Biochemist: The target is a DUF3293 domain-containing protein from Cyanobacteriota.

Target sequence: MSDYNNNSTLDILVKAYTATTYQAIAPKGDILIRIGVHNPDLDLLLNQYGFVSWAFITAWNPASVVLSLSQNQHRHREMIGHLDYTNIPYLEGSGVGDDTDWQPEKSVLALGLNRADAQEIGVLFGQNAVVYGEYKGKPELLWCVV

Starting minibinder: EIHFRRRPLPEDPEEREAQKERAKALYRGMVAVRMHLDFLARTGNGDPEIVRFLEEELAELEEELEAL

Structural biologist: Every structure and effect described here comes from a computer prediction, with nothing measured.

Biochemist: Does mutating the binder's arginine 34 to threonine make it bind more tightly?

Structural biologist: Yes, it is predicted to bind more tightly. Arg34, in the binder's first helix, hydrogen bonds to the target's His74 and forms a salt bridge with Glu78. Threonine gives up both but rests against Glu78 and hydrogen bonds to it. A short polar side chain may suit this spot because it has less flexibility to lose on binding. This variant becomes the reference, the design to beat.

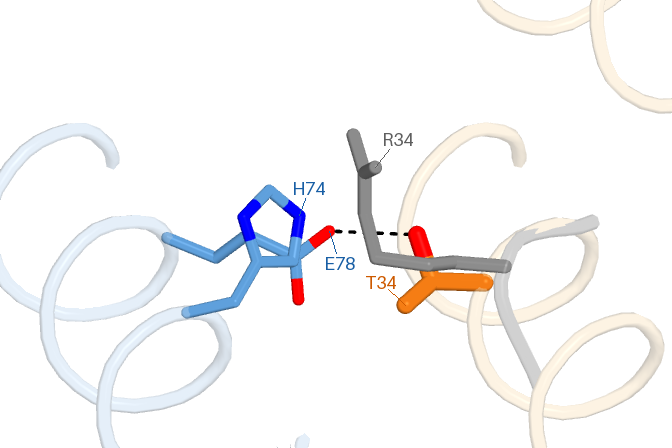
Arginine 34 to threonine beside the target's His74 and Glu78, with the old side chain gray, the new one orange and target residues blue. Only one of the repeated predictions is pictured each time, with dashes for its possible hydrogen bonds; some don't hold up in repeat predictions, and the text doesn't count them.

Biochemist: Is binding better after glutamate 1 to arginine together with isoleucine 2 to threonine?

Structural biologist: No, the prediction is much worse. Binder position 1 only grazes the target either way. Ile2, in the opening loop, sits against the target's Tyr49, Leu91 and Leu111, while threonine hydrogen bonds to Tyr49 and loses Leu111. A polar group probably suits this greasy patch poorly, though the two mutations aren't separated.

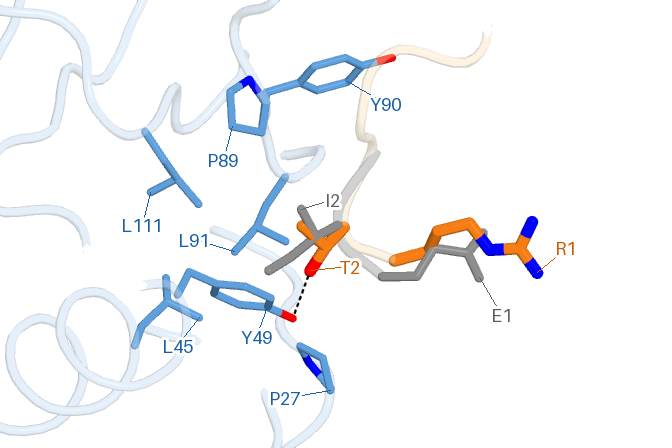
Isoleucine 2 to threonine and glutamate 1 to arginine, with target residues including Tyr49, Leu91 and Leu111.

Biochemist: Does arginine 7 to tyrosine favour binding or disfavour it?

Structural biologist: It disfavours it in the model. Arg7, in the same binder loop, lies against the target's Tyr85 and hydrogen bonds to it. Tyrosine touches both Tyr85 and Asp84 but loses that bond. Removing a positive charge near the acidic Asp84 may also cost something.

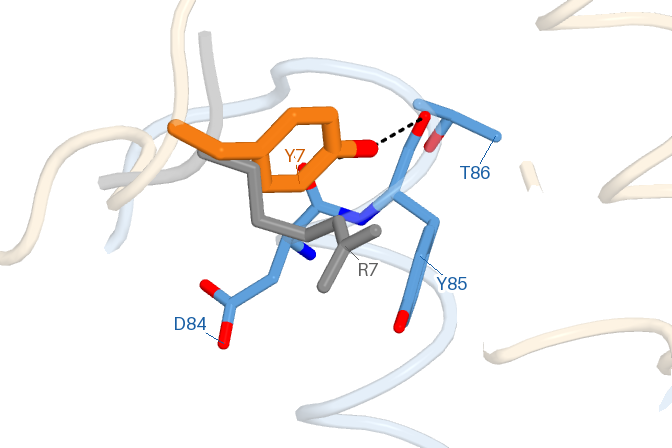
Arginine 7 to tyrosine, with the target's Asp84, Tyr85 and Thr86.

Biochemist: Do isoleucine 2 to phenylalanine and leucine 9 to tyrosine strengthen or weaken the complex?

Structural biologist: They are predicted to weaken it greatly. The binder's Phe2 keeps the isoleucine's partners and adds the target's Pro89, while position 9 just brushes the target's Asn87 before and after. The binder's Arg5 loses its hydrogen bond to the target backbone at Asp84. The bulkier ring may displace the loop, but Tyr9 could share the blame.

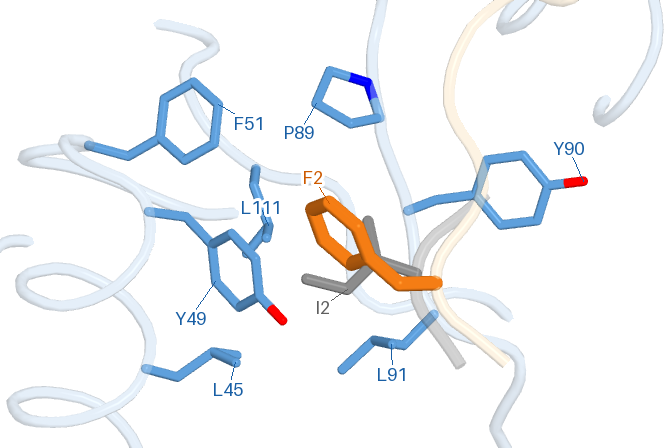
Isoleucine 2 to phenylalanine, with target residues including Tyr49, Pro89, Leu91 and Leu111.

Biochemist: With arginine 6 to lysine, does the binder hold on more tightly than the reference?

Structural biologist: No, predicted binding is essentially unchanged. This loop residue hydrogen bonds to the target's Asp84 through its own backbone, which lysine does equally well, and the positive charge is preserved. The reference keeps its arginine.

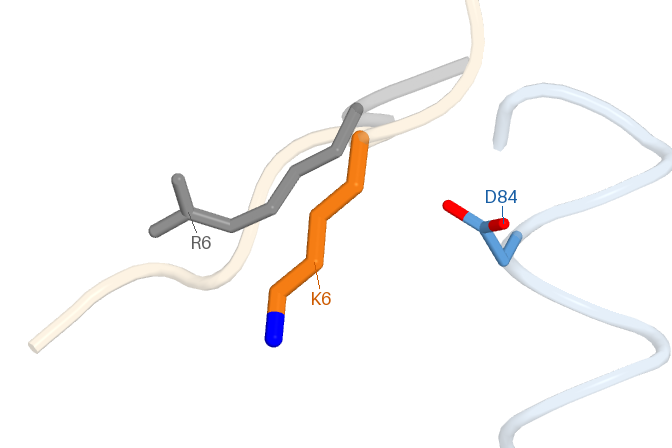
Arginine 6 to lysine, with the target's Asp84.

Biochemist: Is binding better after methionine 30 to glutamine, or not?

Structural biologist: It is predicted to be far worse. Met30, in the binder's first helix, makes only glancing contact with the target's Glu78, yet with glutamine the model cannot place the binder reliably. So slight a contact doesn't explain that. Perhaps the nonpolar methionine supports the binder's own fold.

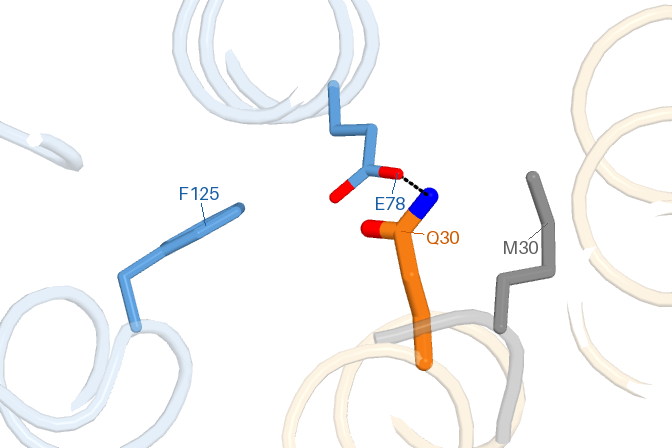
Methionine 30 to glutamine, with the target's Glu78 and Phe125.

Biochemist: Does pairing alanine 23 to leucine with tyrosine 27 to phenylalanine favour binding?

Structural biologist: The model strongly disfavours it. Both sit in the binder's first helix. Leu23 still touches the target's Tyr85. Phe27, lacking the hydroxyl, keeps the target's Gly81, His82 and Tyr85 but trades Glu78 for Leu124. Meanwhile the binder's Arg5 loses its hydrogen bonds to the target backbone at Asp84 and Tyr85. Crowding around Tyr85 could be shifting the loop, though neither mutation is isolated.

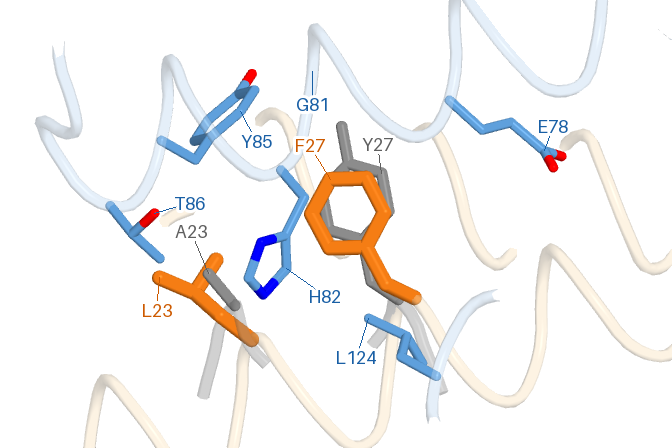
Tyrosine 27 to phenylalanine and alanine 23 to leucine, with target residues including Glu78, His82, Tyr85 and Leu124.

Biochemist: What do isoleucine 2 to valine and arginine 28 to leucine do to the complex?

Structural biologist: They weaken it sharply in the prediction. In the reference, the binder's Ile2 covers the target's Tyr49, Leu91 and Leu111, and its Arg28 leans on the target's Leu124. Both replacements are shorter, but the variant has no dependable binding position, so I can't say which contacts fail or which mutation is responsible.

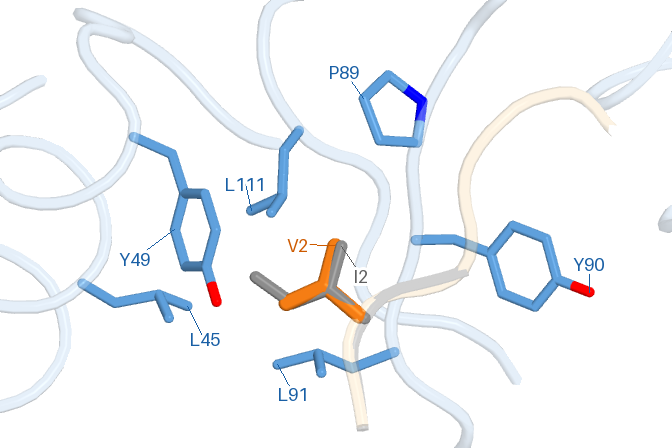
Isoleucine 2 to valine, with target residues including Tyr49, Leu91 and Leu111.

Biochemist: Does the variant with alanine 25 to glutamate and alanine 41 to glutamate bind more tightly?

Structural biologist: Yes, tighter binding is predicted. Neither alanine, both in the binder's first helix, has a lasting contact with the target. Glu25 has none either, but Glu41 is long enough to accept a hydrogen bond from the target's Gln71. That is a plausible source of the gain, although Glu25 might help indirectly. Both join the reference.

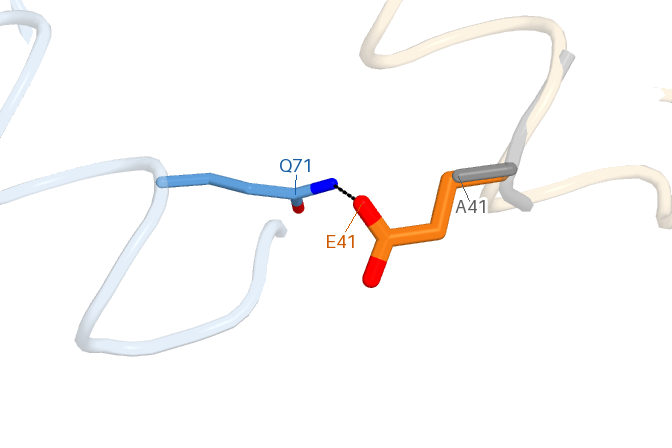
Alanine 41 to glutamate, with the target's Gln71.

Biochemist: In that background, is binding better after changing threonine 34 to arginine again?

Structural biologist: No, it is computed to be worse. Arginine exchanges the threonine's hydrogen bond to the target's Glu78 for a salt bridge and bonds to His74, but the binder's Glu41 loses its bond to the target's Gln71. The long side chain may keep this end of the helix from settling.

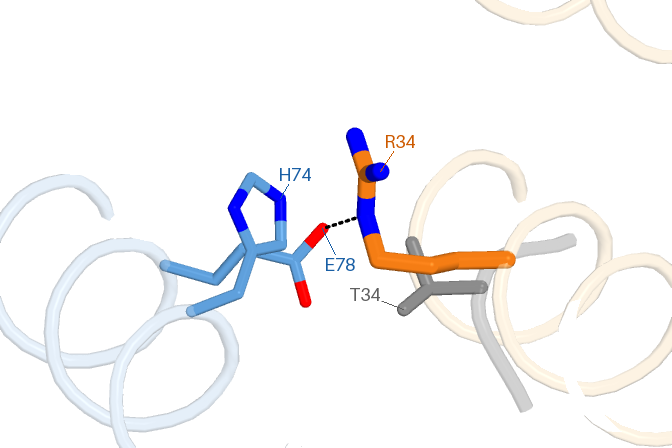
Threonine 34 to arginine, with the target's His74 and Glu78.

Biochemist: Does lysine 20 to arginine, combined with threonine 34 to arginine, favour binding or disfavour it?

Structural biologist: It is predicted to disfavour it heavily. Arg34 behaves as before, and the binder's Glu41 again lets go of Gln71. Arg20, in the first helix, stays against the target's Thr86 and adds a salt bridge to Asp117. The binder's Lys24 also pairs with Asp117 but leaves Thr86. Since Arg34 alone costs less on this reference, Arg20 seems to add to the penalty despite the new charge pairing.

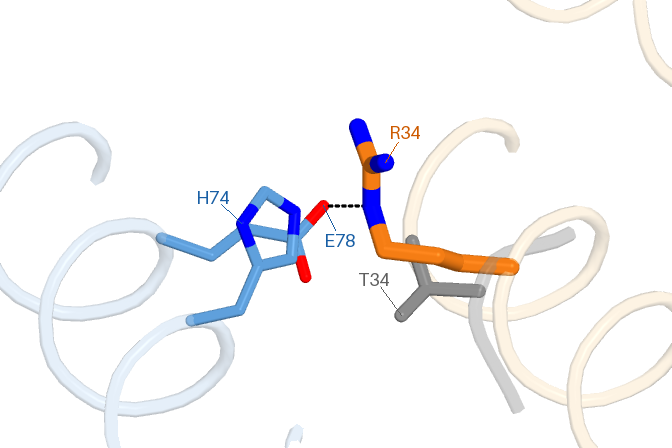
Threonine 34 to arginine, with the target's His74 and Glu78.

Biochemist: Do arginine 6 to lysine and leucine 58 to methionine strengthen or weaken the complex?

Structural biologist: They strengthen it, according to the model. Lys6 keeps the backbone bond to the target's Asp84. Met58, in the binder's second helix, just reaches the target's Glu78, where leucine makes no stable contact. The binder's Thr34 gains a hydrogen bond to the target's His74, while its Tyr27 loses one to the backbone of His82. Lys6 alone is neutral on an earlier reference, which hints at the flexible methionine without proving it. The reference takes both.

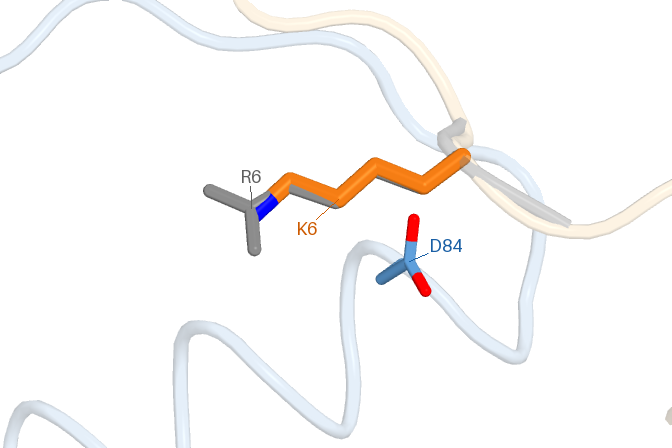
Arginine 6 to lysine, with the target's Asp84.

Biochemist: Is the complex tighter with alanine 23 to isoleucine and arginine 28 to tyrosine?

Structural biologist: No, predicted binding is much weaker. Ile23 and Tyr28 keep their respective target partners, Tyr85 and Leu124. But the binder's loop rearranges: Arg5 loses its bonds to the target backbone at Asp84 and Tyr85, and Phe4 and Arg7 pick up the target's Asn87. The resemblance to the Leu23 variant suggests crowding at position 23, though Tyr28 may contribute.

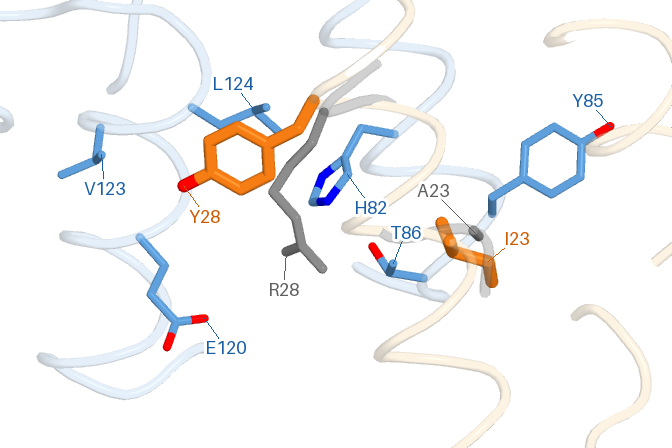
Arginine 28 to tyrosine and alanine 23 to isoleucine, with target residues including Tyr85, Thr86, Glu120 and Leu124.

Biochemist: Is binding better after isoleucine 2 to valine plus threonine 34 to arginine?

Structural biologist: No, the model makes it worse. The smaller Val2 keeps the target's Tyr49 and Leu91 but falls short of Leu111. Arg34 regains its salt bridge to the target's Glu78, while further along the binder helix Glu41 and Arg42 lose the target's Gln71 and Val65. This step alone can't divide the cost between the mutations.

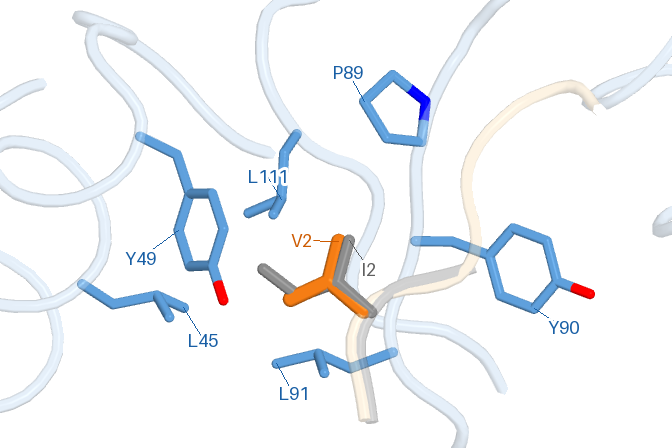
Isoleucine 2 to valine, with target residues including Tyr49, Leu91 and Leu111.

Biochemist: And does threonine 34 to arginine alone favour binding on this reference?

Structural biologist: It is strongly disfavoured in the prediction. The binder's Thr34 hydrogen bonds to the target's His74 and Glu78. Arginine makes its salt bridge with Glu78 but loses His74, and the binder's Ala23 comes away from the target's Tyr85. Again the compact residue seems to fit better. The contacts don't explain why the loss is milder with Val2 present, but it means valine isn't shown to be harmful.

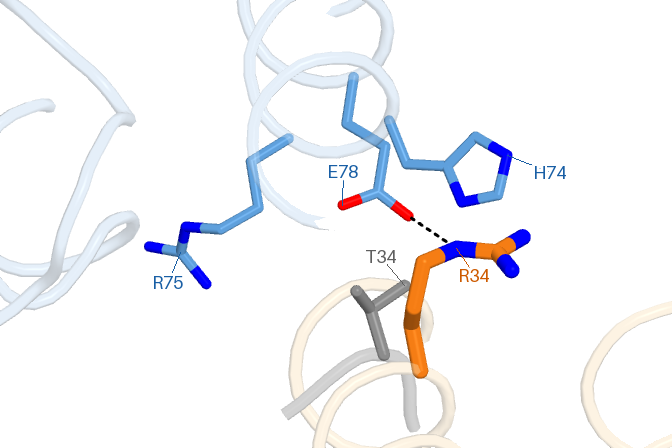
Threonine 34 to arginine, with the target's His74, Arg75 and Glu78.

Biochemist: Does alanine 23 to threonine strengthen or weaken the complex?

Structural biologist: It is expected to weaken it a great deal. Threonine keeps the target's Tyr85 and adds Thr86, which the binder's Lys24 then loses. The binder's Tyr27 gains hydrogen bonds to the target backbone at Gly81 and His82, evidently without compensating. Here position 23 changes alone, and together with the leucine and isoleucine variants it suggests little room beyond a methyl group.

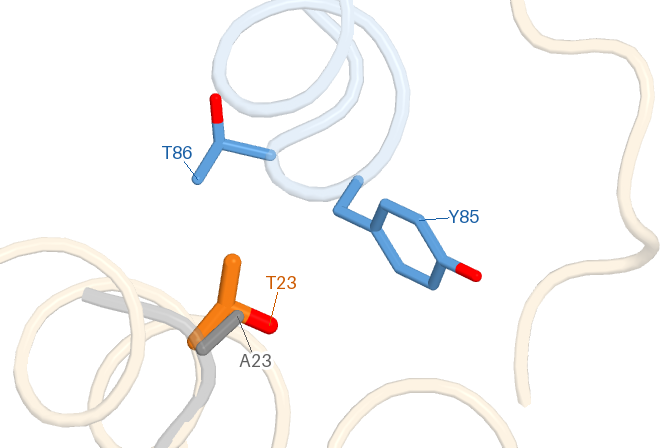
Alanine 23 to threonine, with the target's Tyr85 and Thr86.

Biochemist: Which design comes out best overall?

Structural biologist: The reference carrying Lys6, Glu25, Thr34, Glu41 and Met58. Its interface is modelled with confidence, and it is predicted to bind far better than the starting design.

Final sequence: EIHFRKRPLPEDPEEREAQKERAKELYRGMVAVTMHLDFLERTGNGDPEIVRFLEEEMAELEEELEAL

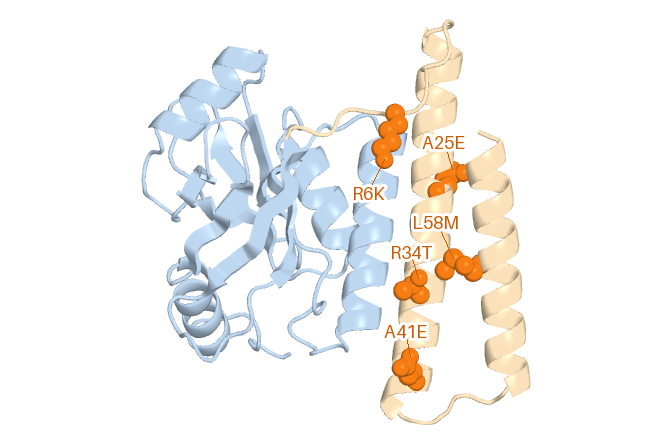
The whole final complex, with the target pale blue, the binder pale orange and the side chains that differ from the start as orange spheres.

Biochemist: So what does this target want from a binder?

Structural biologist: The predictions favour a loop and a helix lying along its surface. In the binder's loop, Ile2 covers the target's hydrophobic Tyr49, Leu91 and Leu111, although it is never mutated alone. The binder's His3 pairs backbone to backbone with the target's Tyr90, and Arg5 bonds to the target backbone at Asp84 and Tyr85. Position 6 accepts lysine or arginine, while position 7 prefers arginine to tyrosine.

The target's Tyr85 is central, surrounded by the binder's Arg7, Ala23, Tyr27, Leu65 and Leu68, and position 23 does best kept small. Along the helix, the favoured design sets Lys20 and Lys24 by the target's Thr86, Arg28 and the nonpolar Val31 by Leu124, a short polar Thr34 by His74 and Glu78, and Glu41 within reach of Gln71.

The predictions argue against larger residues at binder position 23, glutamine for Met30, arginine at 34 and probably arginine at 20. Extra salt bridges and hydrogen bonds appear in several weaker predicted complexes, so they seem worthwhile only when the surrounding fit survives.